Nanobody replacements against an Acinetobacter DUF3828 protein

The target is a DUF3828 domain-containing protein from Acinetobacter, possibly just one domain of it. The site spans a helix face, neighboring strands and a loop.

Target sequence: MKKYLGLFLLLSSTHASAQTMYCVQTSRDLISELYRDYPVQSTKDLAGASRQVLRQYFDSHLVQLLLREQKCAAKVHGQCNLDFNILSNSQDVADDVAIRVLAANEHQAKLKVGEQILNFKMRMENNCMRIQDIEYQEIGRLKQILSRK

Starting nanobody: DVQLVESGGGLVQPGGSLRLSCAYSGSTYSDLPTDWYRQAPGKERELVAGITYDVPAAADSTNYADSVKGRFTISRDSAKNTVYLQMNSLKPEDTAVYYCNAQLWEGNTGRNYWGQGTQVTVSS

A model of the two together, with the target as the first chain:
């Protein structure tokens, strides 16, 4: 008389959680995901997002600078260096603003956002495309702005 | 320092089809705003079709002159840095030299680059 239970292995749990991280291979595709997730007309605050959200789009150095900016803003109960939308460099954006690629390669994506020109500096980090910096037409680079005292 | 190389022109009967190509060389950039123009003998150069990449849509955005809508299709292969103009249902009035134009932005300045042109002749 034989009575054994079958062991039902369950699996795994090794997760699919990494599936929620963007890991695209082109500048164009990362920029498209970013503007879909953070439309320029939206009230969503990308610059104030968590580390987990920021690292989906930005490289580790820029994430570090953005988090430092958040700490500074909290300390002074206001704004530190950022007083504009980093994805548009504008406070007033029309509902139907056009956002078009002017040029792209693995090192940059240049966009026309309405009348503004934004140049995204791009790099691969851990085999995923990430934003290294943003250059704005008249005010310079985001890293420079974030590094002011 | 980008060069545009057009190809695909030729002689075709009315109702026929041709596919023009515009390949960028001398640059690592892709997804440049690109237009096809044409110039018939004795006429001004006119826009035929244009293509840009729409960021929120994650897709190419296209526009056409009224005279070619429904017959011509502009498209892009970004991996090959090539823009195409598929011309169907060709008419004698489509006879022209076809030019591609691409805009390359360096810094905050856009420069227009032109191909040498390719002849399309629609005749019986």
């Amino acid at each position: 008389m034989k009575k054994y239970l079958g062991l039902f292995l369950l699996l795994s749990s090794t997760h699919a959680s990494a599936q929620t991280m963007y890991c695209v291979q082109t500048s164009r595709d990362l920029i498209s995901e970013l503007y879909r997730d953070y439309p320029v007309q939206s009230t969503k605050d990308l610059a104030g997002a968590s580390r987990q959200v920021l690292r989906q789009y930005f490289d580790s150095h820029l994430v570090q600078l953005l988090l430092r900016e958040q700490k500074c803003a909290a300390k002074v109960h206001g704004q530190c260096n950022l007083d504009f939308n980093i994805l548009s460099n504008s406070q007033d954006v029309a509902d139907d603003v056009a956002i078009r690629v002017l040029a792209a390669n693995e090192h940059q994506a240049k966009l026309k956002v309405g009348e503004q020109i934004l140049n995204f500096k791009m790099r691969m980090e851990n085999n995923c495309m990430r934003i290294q910096d943003i250059e704005y037409q008249e005010i310079g680079r985001l890293k420079q702005i974030l590094s002011r005292k | 320092d980008v060069q545009l190389v057009e190809s695909g022109g030729g002689l075709v009967q009315p109702g026929g089809s041709l596919r023009l190509s515009c390949a960028y060389s001398g640059s690592t950039y892709s997804d440049l705003p690109t237009d096809w123009y044409r110039q018939a003998p004795g006429k001004e150069r006119e826009l035929v079709a244009g293509i840009t990449y729409d960021v929120p849509a994650a897709a190419d955005s296209t526009n056409y002159a009224d005279s070619v809508k429904g017959r011509f299709t502009i498209s892009r292969d970004s991996a090959k840095n090539t823009v195409y103009l598929q011309m169907n249902s060709l008419k004698p009035e489509d006879t022209a030299v076809y030019y591609c134009n691409a805009q390359l932005w360096e810094g905050n300045t856009g420069r227009n680059y032109w191909g040498q042109g390719t002849q399309v002749t629609v005749s019986s």

All structures and binding effects here were computed, and none has been tested experimentally. Numbering is sequential along each chain, with no antibody scheme.

At the start, the nanobody's CDR1 lay along target Leu102 to Asn105, CDR2 sat between the helix and target Ile99 to Val101, and CDR3 reached target Lys110 and Ile117. Each mutant was made from, and compared with, the best design so far, called the working design. Replacements always refer to the nanobody.

The first mutant changed tyrosine 53 to aspartate in CDR2 and glycine 107 to tyrosine in CDR3. Computed binding went down sharply, and no reliable complex emerged. Tyr53 had rested against target Arg28 and Val101, hydrogen bonding to Ser32 and pairing backbones with Val101, while Gly107 only grazed target Lys110. Losing the ring could explain this, as could adding bulk at 107.

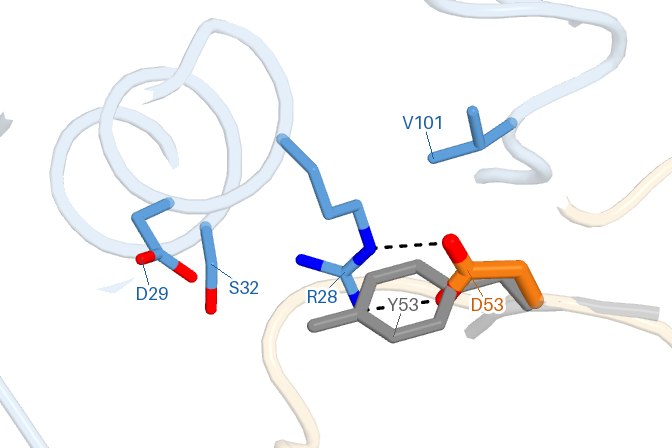
Tyrosine 53 to aspartate near target Arg28, Ser32 and Val101, with the old side chain gray, the new one orange and target residues blue. In every panel, a dashed line is a polar contact in that particular model; the description keeps to bonds found in a majority of the models.

Tyrosine 29 to tryptophan in CDR1, with tryptophan 105 to glutamine in CDR3, sent computed binding up. Tyr29 had covered target Ala103, Asn105 and Gln108. Trp29 gave up a hydrogen bond to Gln108 but also reached Ala104 and Lys110, so its broader ring plausibly helped. Gln105 preserved the packing on target Leu102 and Ile117 and the backbone bond to Lys110, and nanobody Asn108 gained a hydrogen bond to target Gln137. This became the working design.

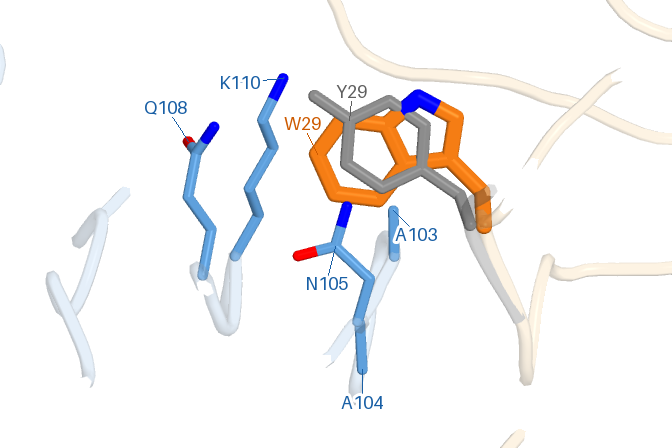
Tyrosine 29 to tryptophan beside target Ala103, Ala104, Asn105, Gln108 and Lys110.

Next came serine 30 to phenylalanine in CDR1 and proline 56 to glutamate in CDR2, and computed binding went far down. Ser30 had held target Ala104's backbone through both its own backbone and its hydroxyl. Phe30 added packing but could keep only the first bond. Glu56 still touched target Ile99, but neighboring Val55 lost target Arg100 and Leu111, perhaps because the loop needed proline's rigidity.

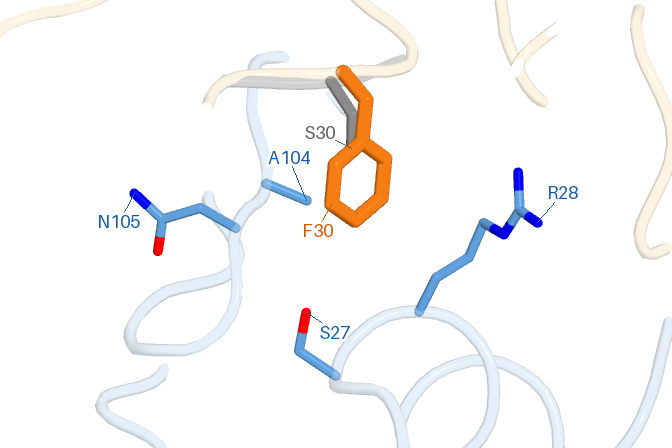
Serine 30 to phenylalanine near target Arg28, Ala104 and Asn105.

With tyrosine 53 to tryptophan and asparagine 108 to serine, computed binding dropped steeply. Trp53 retained tyrosine's contacts and hydrogen bonded to target Ser32. However, the shorter Ser108 lost the bond to target Gln137, and nanobody Thr52 lost one to target Arg100. Those losses may have contributed, though they hardly explain so large a drop.

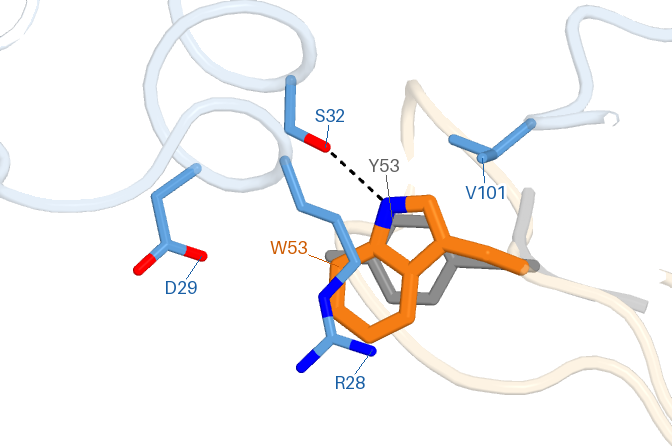
Tyrosine 53 to tryptophan near target Arg28, Ser32 and Val101.

Changing threonine 28 to aspartate in CDR1 and threonine 52 to valine in CDR2 raised computed binding. Asp28 kept the hydrogen bond to target Asn105 and added packing there. Val52 traded a hydrogen bond to target Arg100 for packing against it, which is reasonable because arginine has a nonpolar stem. Either could have supplied the gain, and both were carried forward.

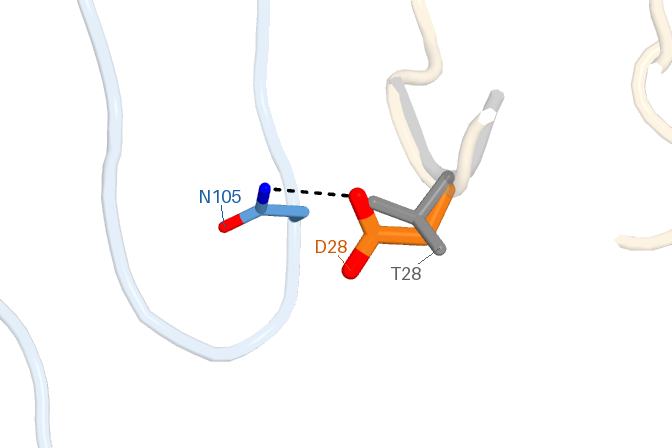
Threonine 28 to aspartate beside target Asn105.

Glutamine 105 to tyrosine and asparagine 108 to alanine followed, and computed binding went up. In the working design, Gln105 was packing only on target Ile117, and nanobody Asn108 no longer had a steady partner. Tyr105 covered both Leu102 and Ile117 and kept the backbone bond to Lys110, while Ala108 brushed Ile117 and Gln137. A ring probably suited that hydrophobic pair. The working design took on both replacements.

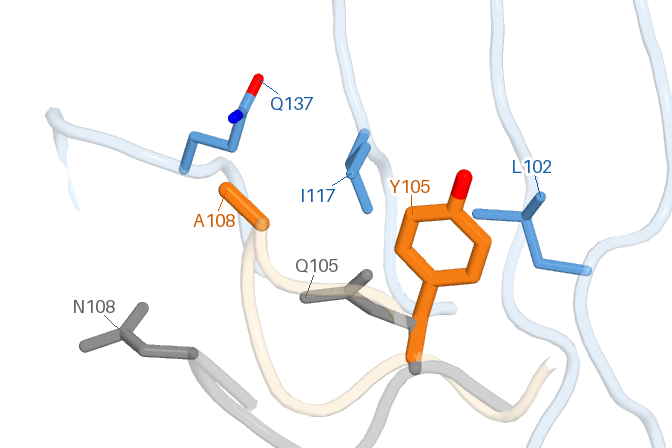
Glutamine 105 to tyrosine and asparagine 108 to alanine near target Leu102, Ile117 and Gln137.

In CDR1, tryptophan 29 to phenylalanine plus aspartate 31 to glycine brought computed binding far down, with no dependable pose. Phenylalanine offers less surface than the tryptophan that had stretched from target Ala103 to Lys110, and glycine cannot form Asp31's salt bridge to target Arg28. Their effects could not be separated.

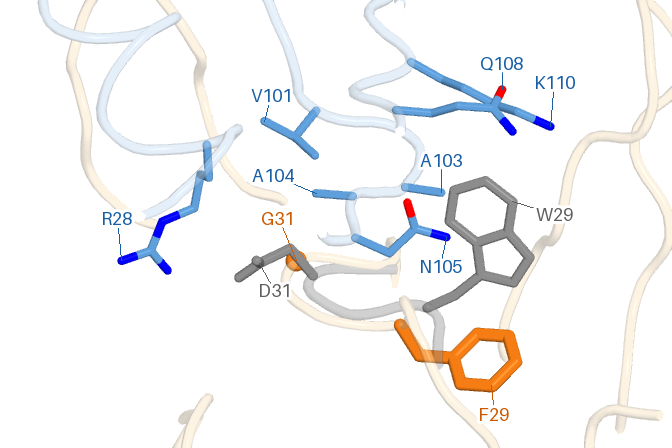
Tryptophan 29 to phenylalanine and aspartate 31 to glycine, overlaid on the earlier pose near target Arg28, Ala103 and Lys110.

Another mutant paired tyrosine 53 to arginine with alanine 108 to glycine. Computed binding fell heavily, and the nanobody could not be placed with confidence. Ala108 had made only glancing contact, so suspicion falls more on position 53, where a positive charge replaced the ring lying against target Arg28.

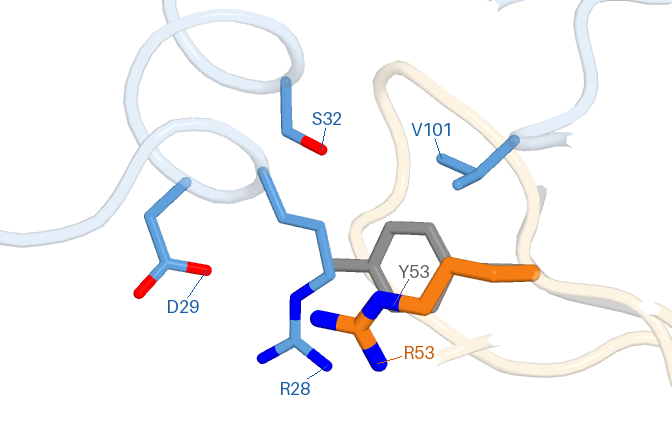
Tyrosine 53 to arginine, overlaid on the earlier pose near target Arg28, Ser32 and Val101.

Tyrosine 53 to phenylalanine and aspartate 54 to glutamate, both in CDR2, moved computed binding down. Phe53 matched tyrosine's contacts, and Glu54 kept the salt bridge to target Arg100 while adding packing on it and Ile99. Yet nanobody Val55 lost its backbone bond to target Ser32 and its packing on Arg100 and Leu111. The loop seems to have shifted, and new contacts with the helix evidently did not compensate.

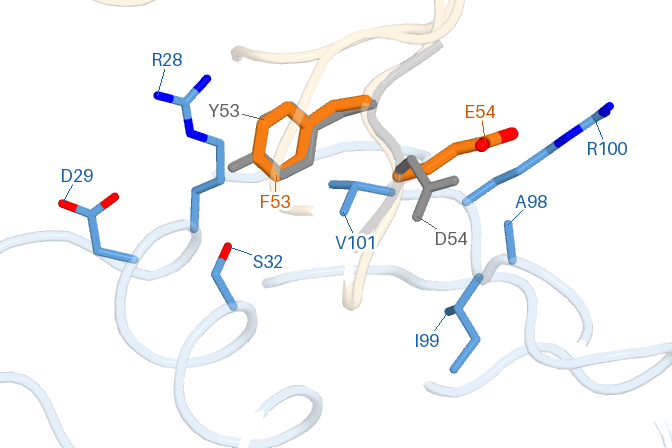
Tyrosine 53 to phenylalanine and aspartate 54 to glutamate near target Arg28, Ile99, Arg100 and Val101.

Serine 30 to glycine, together with tyrosine 105 to asparagine, lowered computed binding greatly. Gly30 still paired backbones with target Ala104 but lacked the hydroxyl bond. Asn105 in the nanobody kept target Leu102 and Lys110 but lost Ile117, probably being too short to span the patch.

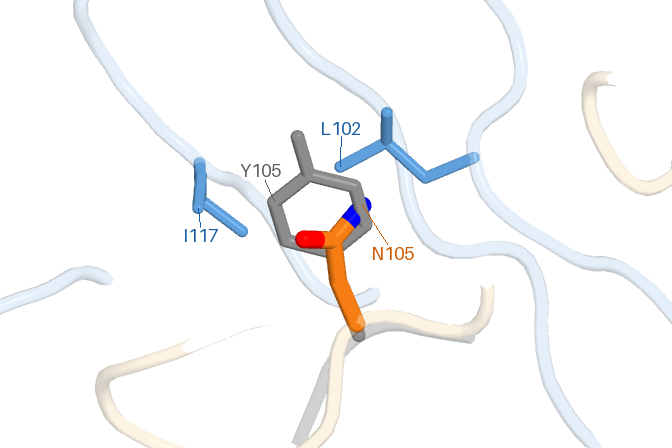
Tyrosine 105 to asparagine beside target Leu102 and Ile117.

After tryptophan 29 to glutamine and serine 30 to valine, computed binding went down a long way. Of tryptophan's broad footprint, Gln29 retained only target Ala103. Val30 packed on target Ala104 but could not supply the hydroxyl bond, and framework Ser78 lost its hydrogen bond to target Arg28. CDR1's grip apparently loosened in two places at once.

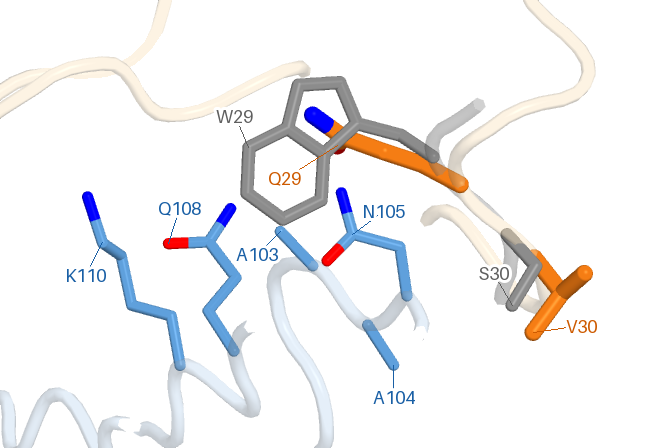
Tryptophan 29 to glutamine and serine 30 to valine near target Ala103, Ala104, Gln108 and Lys110.

Serine 30 to leucine was then combined with tyrosine 105 to asparagine, and computed binding plunged. Leu30 kept only the backbone pairing with target Ala104, and the asparagine merely skimmed target Leu102 and Lys110. Large and small substitutes for Ser30 had all lost the same bond, which suggests it mattered, although none was tested alone.

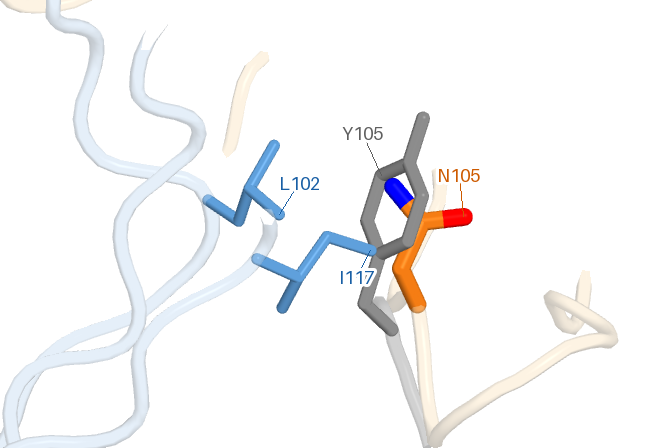
Tyrosine 105 to asparagine with target Leu102 and Ile117.

Leucine 32 to tryptophan in CDR1 and proline 56 to tyrosine in CDR2 drove computed binding well down. Trp32 gave up leucine's packing on target Ala103 and only grazed Leu102. Tyr56 kept target Ile99, added Tyr35 and Pro39, and hydrogen bonded to Val40's backbone, while nanobody Val55 lost target Arg100. The extra contacts may have come at the cost of fit in the existing site.

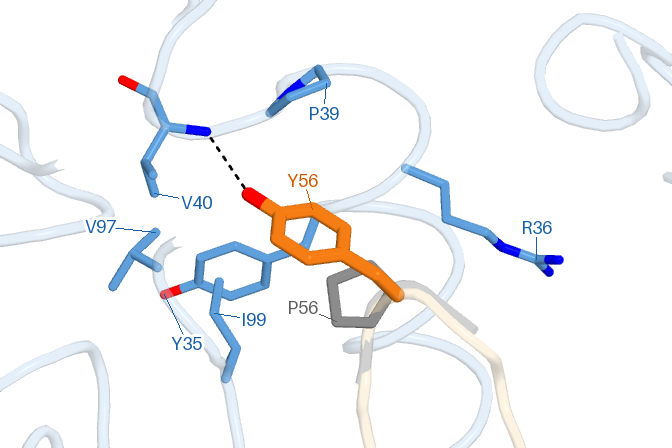
Proline 56 to tyrosine near target Tyr35, Pro39, Val40 and Ile99.

In CDR3, glutamate 106 to glutamine and alanine 108 to threonine left computed binding about level. Position 106 had no lasting target contact either way. Thr108 packed on target Ile117 and Gln137, which alanine had only brushed, without evident benefit. The working design stayed as it was.

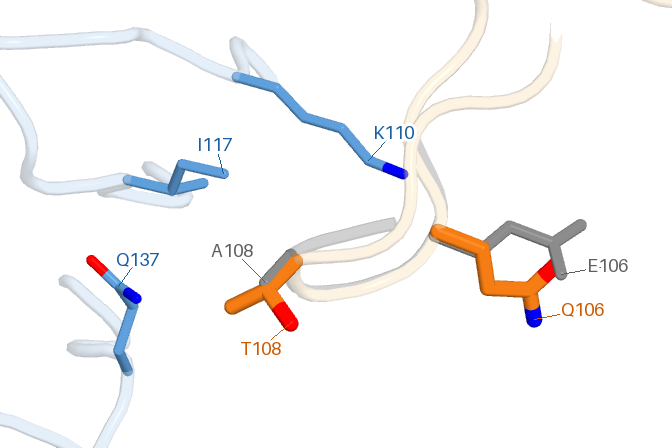
Glutamate 106 to glutamine and alanine 108 to threonine near target Lys110, Ile117 and Gln137.

Proline 33 to arginine in CDR1 and proline 56 to tryptophan in CDR2 took computed binding down severely, leaving no trustworthy pose. The prolines had rested on target Leu102 and Ile99, respectively. Bulkier, more flexible residues could have disturbed both the packing and the loop shapes.

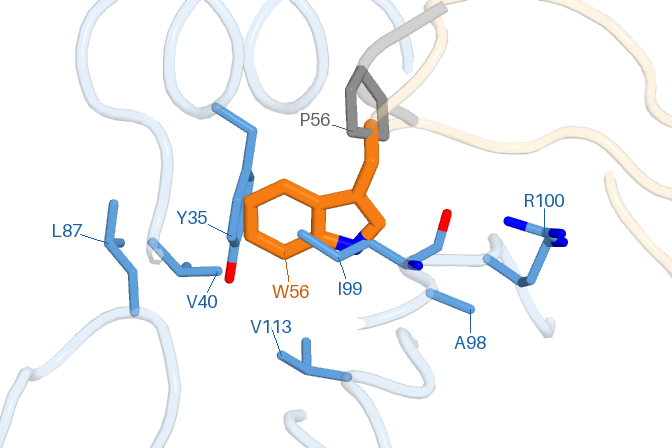
Proline 56 to tryptophan, overlaid on the earlier pose near target Tyr35, Val40 and Ile99.

The best design overall carried Asp28, Trp29, Val52, Tyr105 and Ala108. Its computed binding was far above that of the starting nanobody, and its interface was predicted with confidence.

Final nanobody: DVQLVESGGGLVQPGGSLRLSCAYSGSDWSDLPTDWYRQAPGKERELVAGIVYDVPAAADSTNYADSVKGRFTISRDSAKNTVYLQMNSLKPEDTAVYYCNAQLYEGATGRNYWGQGTQVTVSS

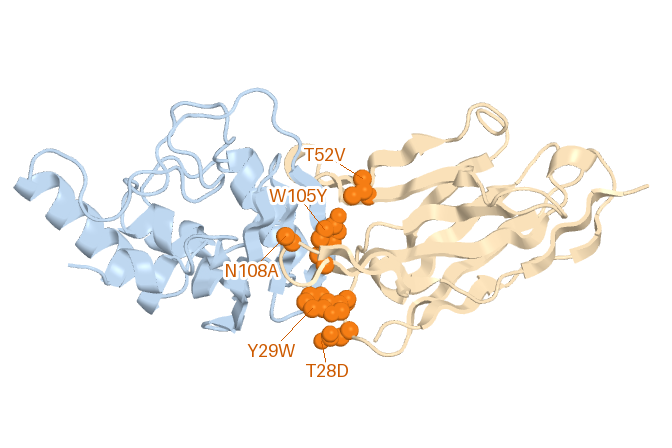
The final complex, with the target pale blue, the nanobody pale orange and side chains differing from the start as orange spheres.

Since replacements came in pairs, individual preferences remain inferences. The predictions favor a binder that pairs its backbone with target Ile99, Val101 and Ala104. In CDR1, that goes with aspartate at 28 for target Asn105, a broad tryptophan at 29, serine at 30 for its hydroxyl bond, aspartate at 31 for target Arg28, and compact Leu32 and Pro33. In CDR2, they favor valine at 52 and aspartate at 54 against target Arg100, tyrosine at 53, and Val55 tucked among target Ile31, Tyr35, Ile99 and Leu111, with Pro56 beside it. In CDR3, tyrosine at 105 suits target Leu102 and Ile117, while 106 and 108 allow some variation.

The predictions argue against charge at 53, losing the hydroxyl at 30, shrinking 29, asparagine at 105, and replacing either proline. Added contacts did not rescue computed binding when Val55 lost part of its packing.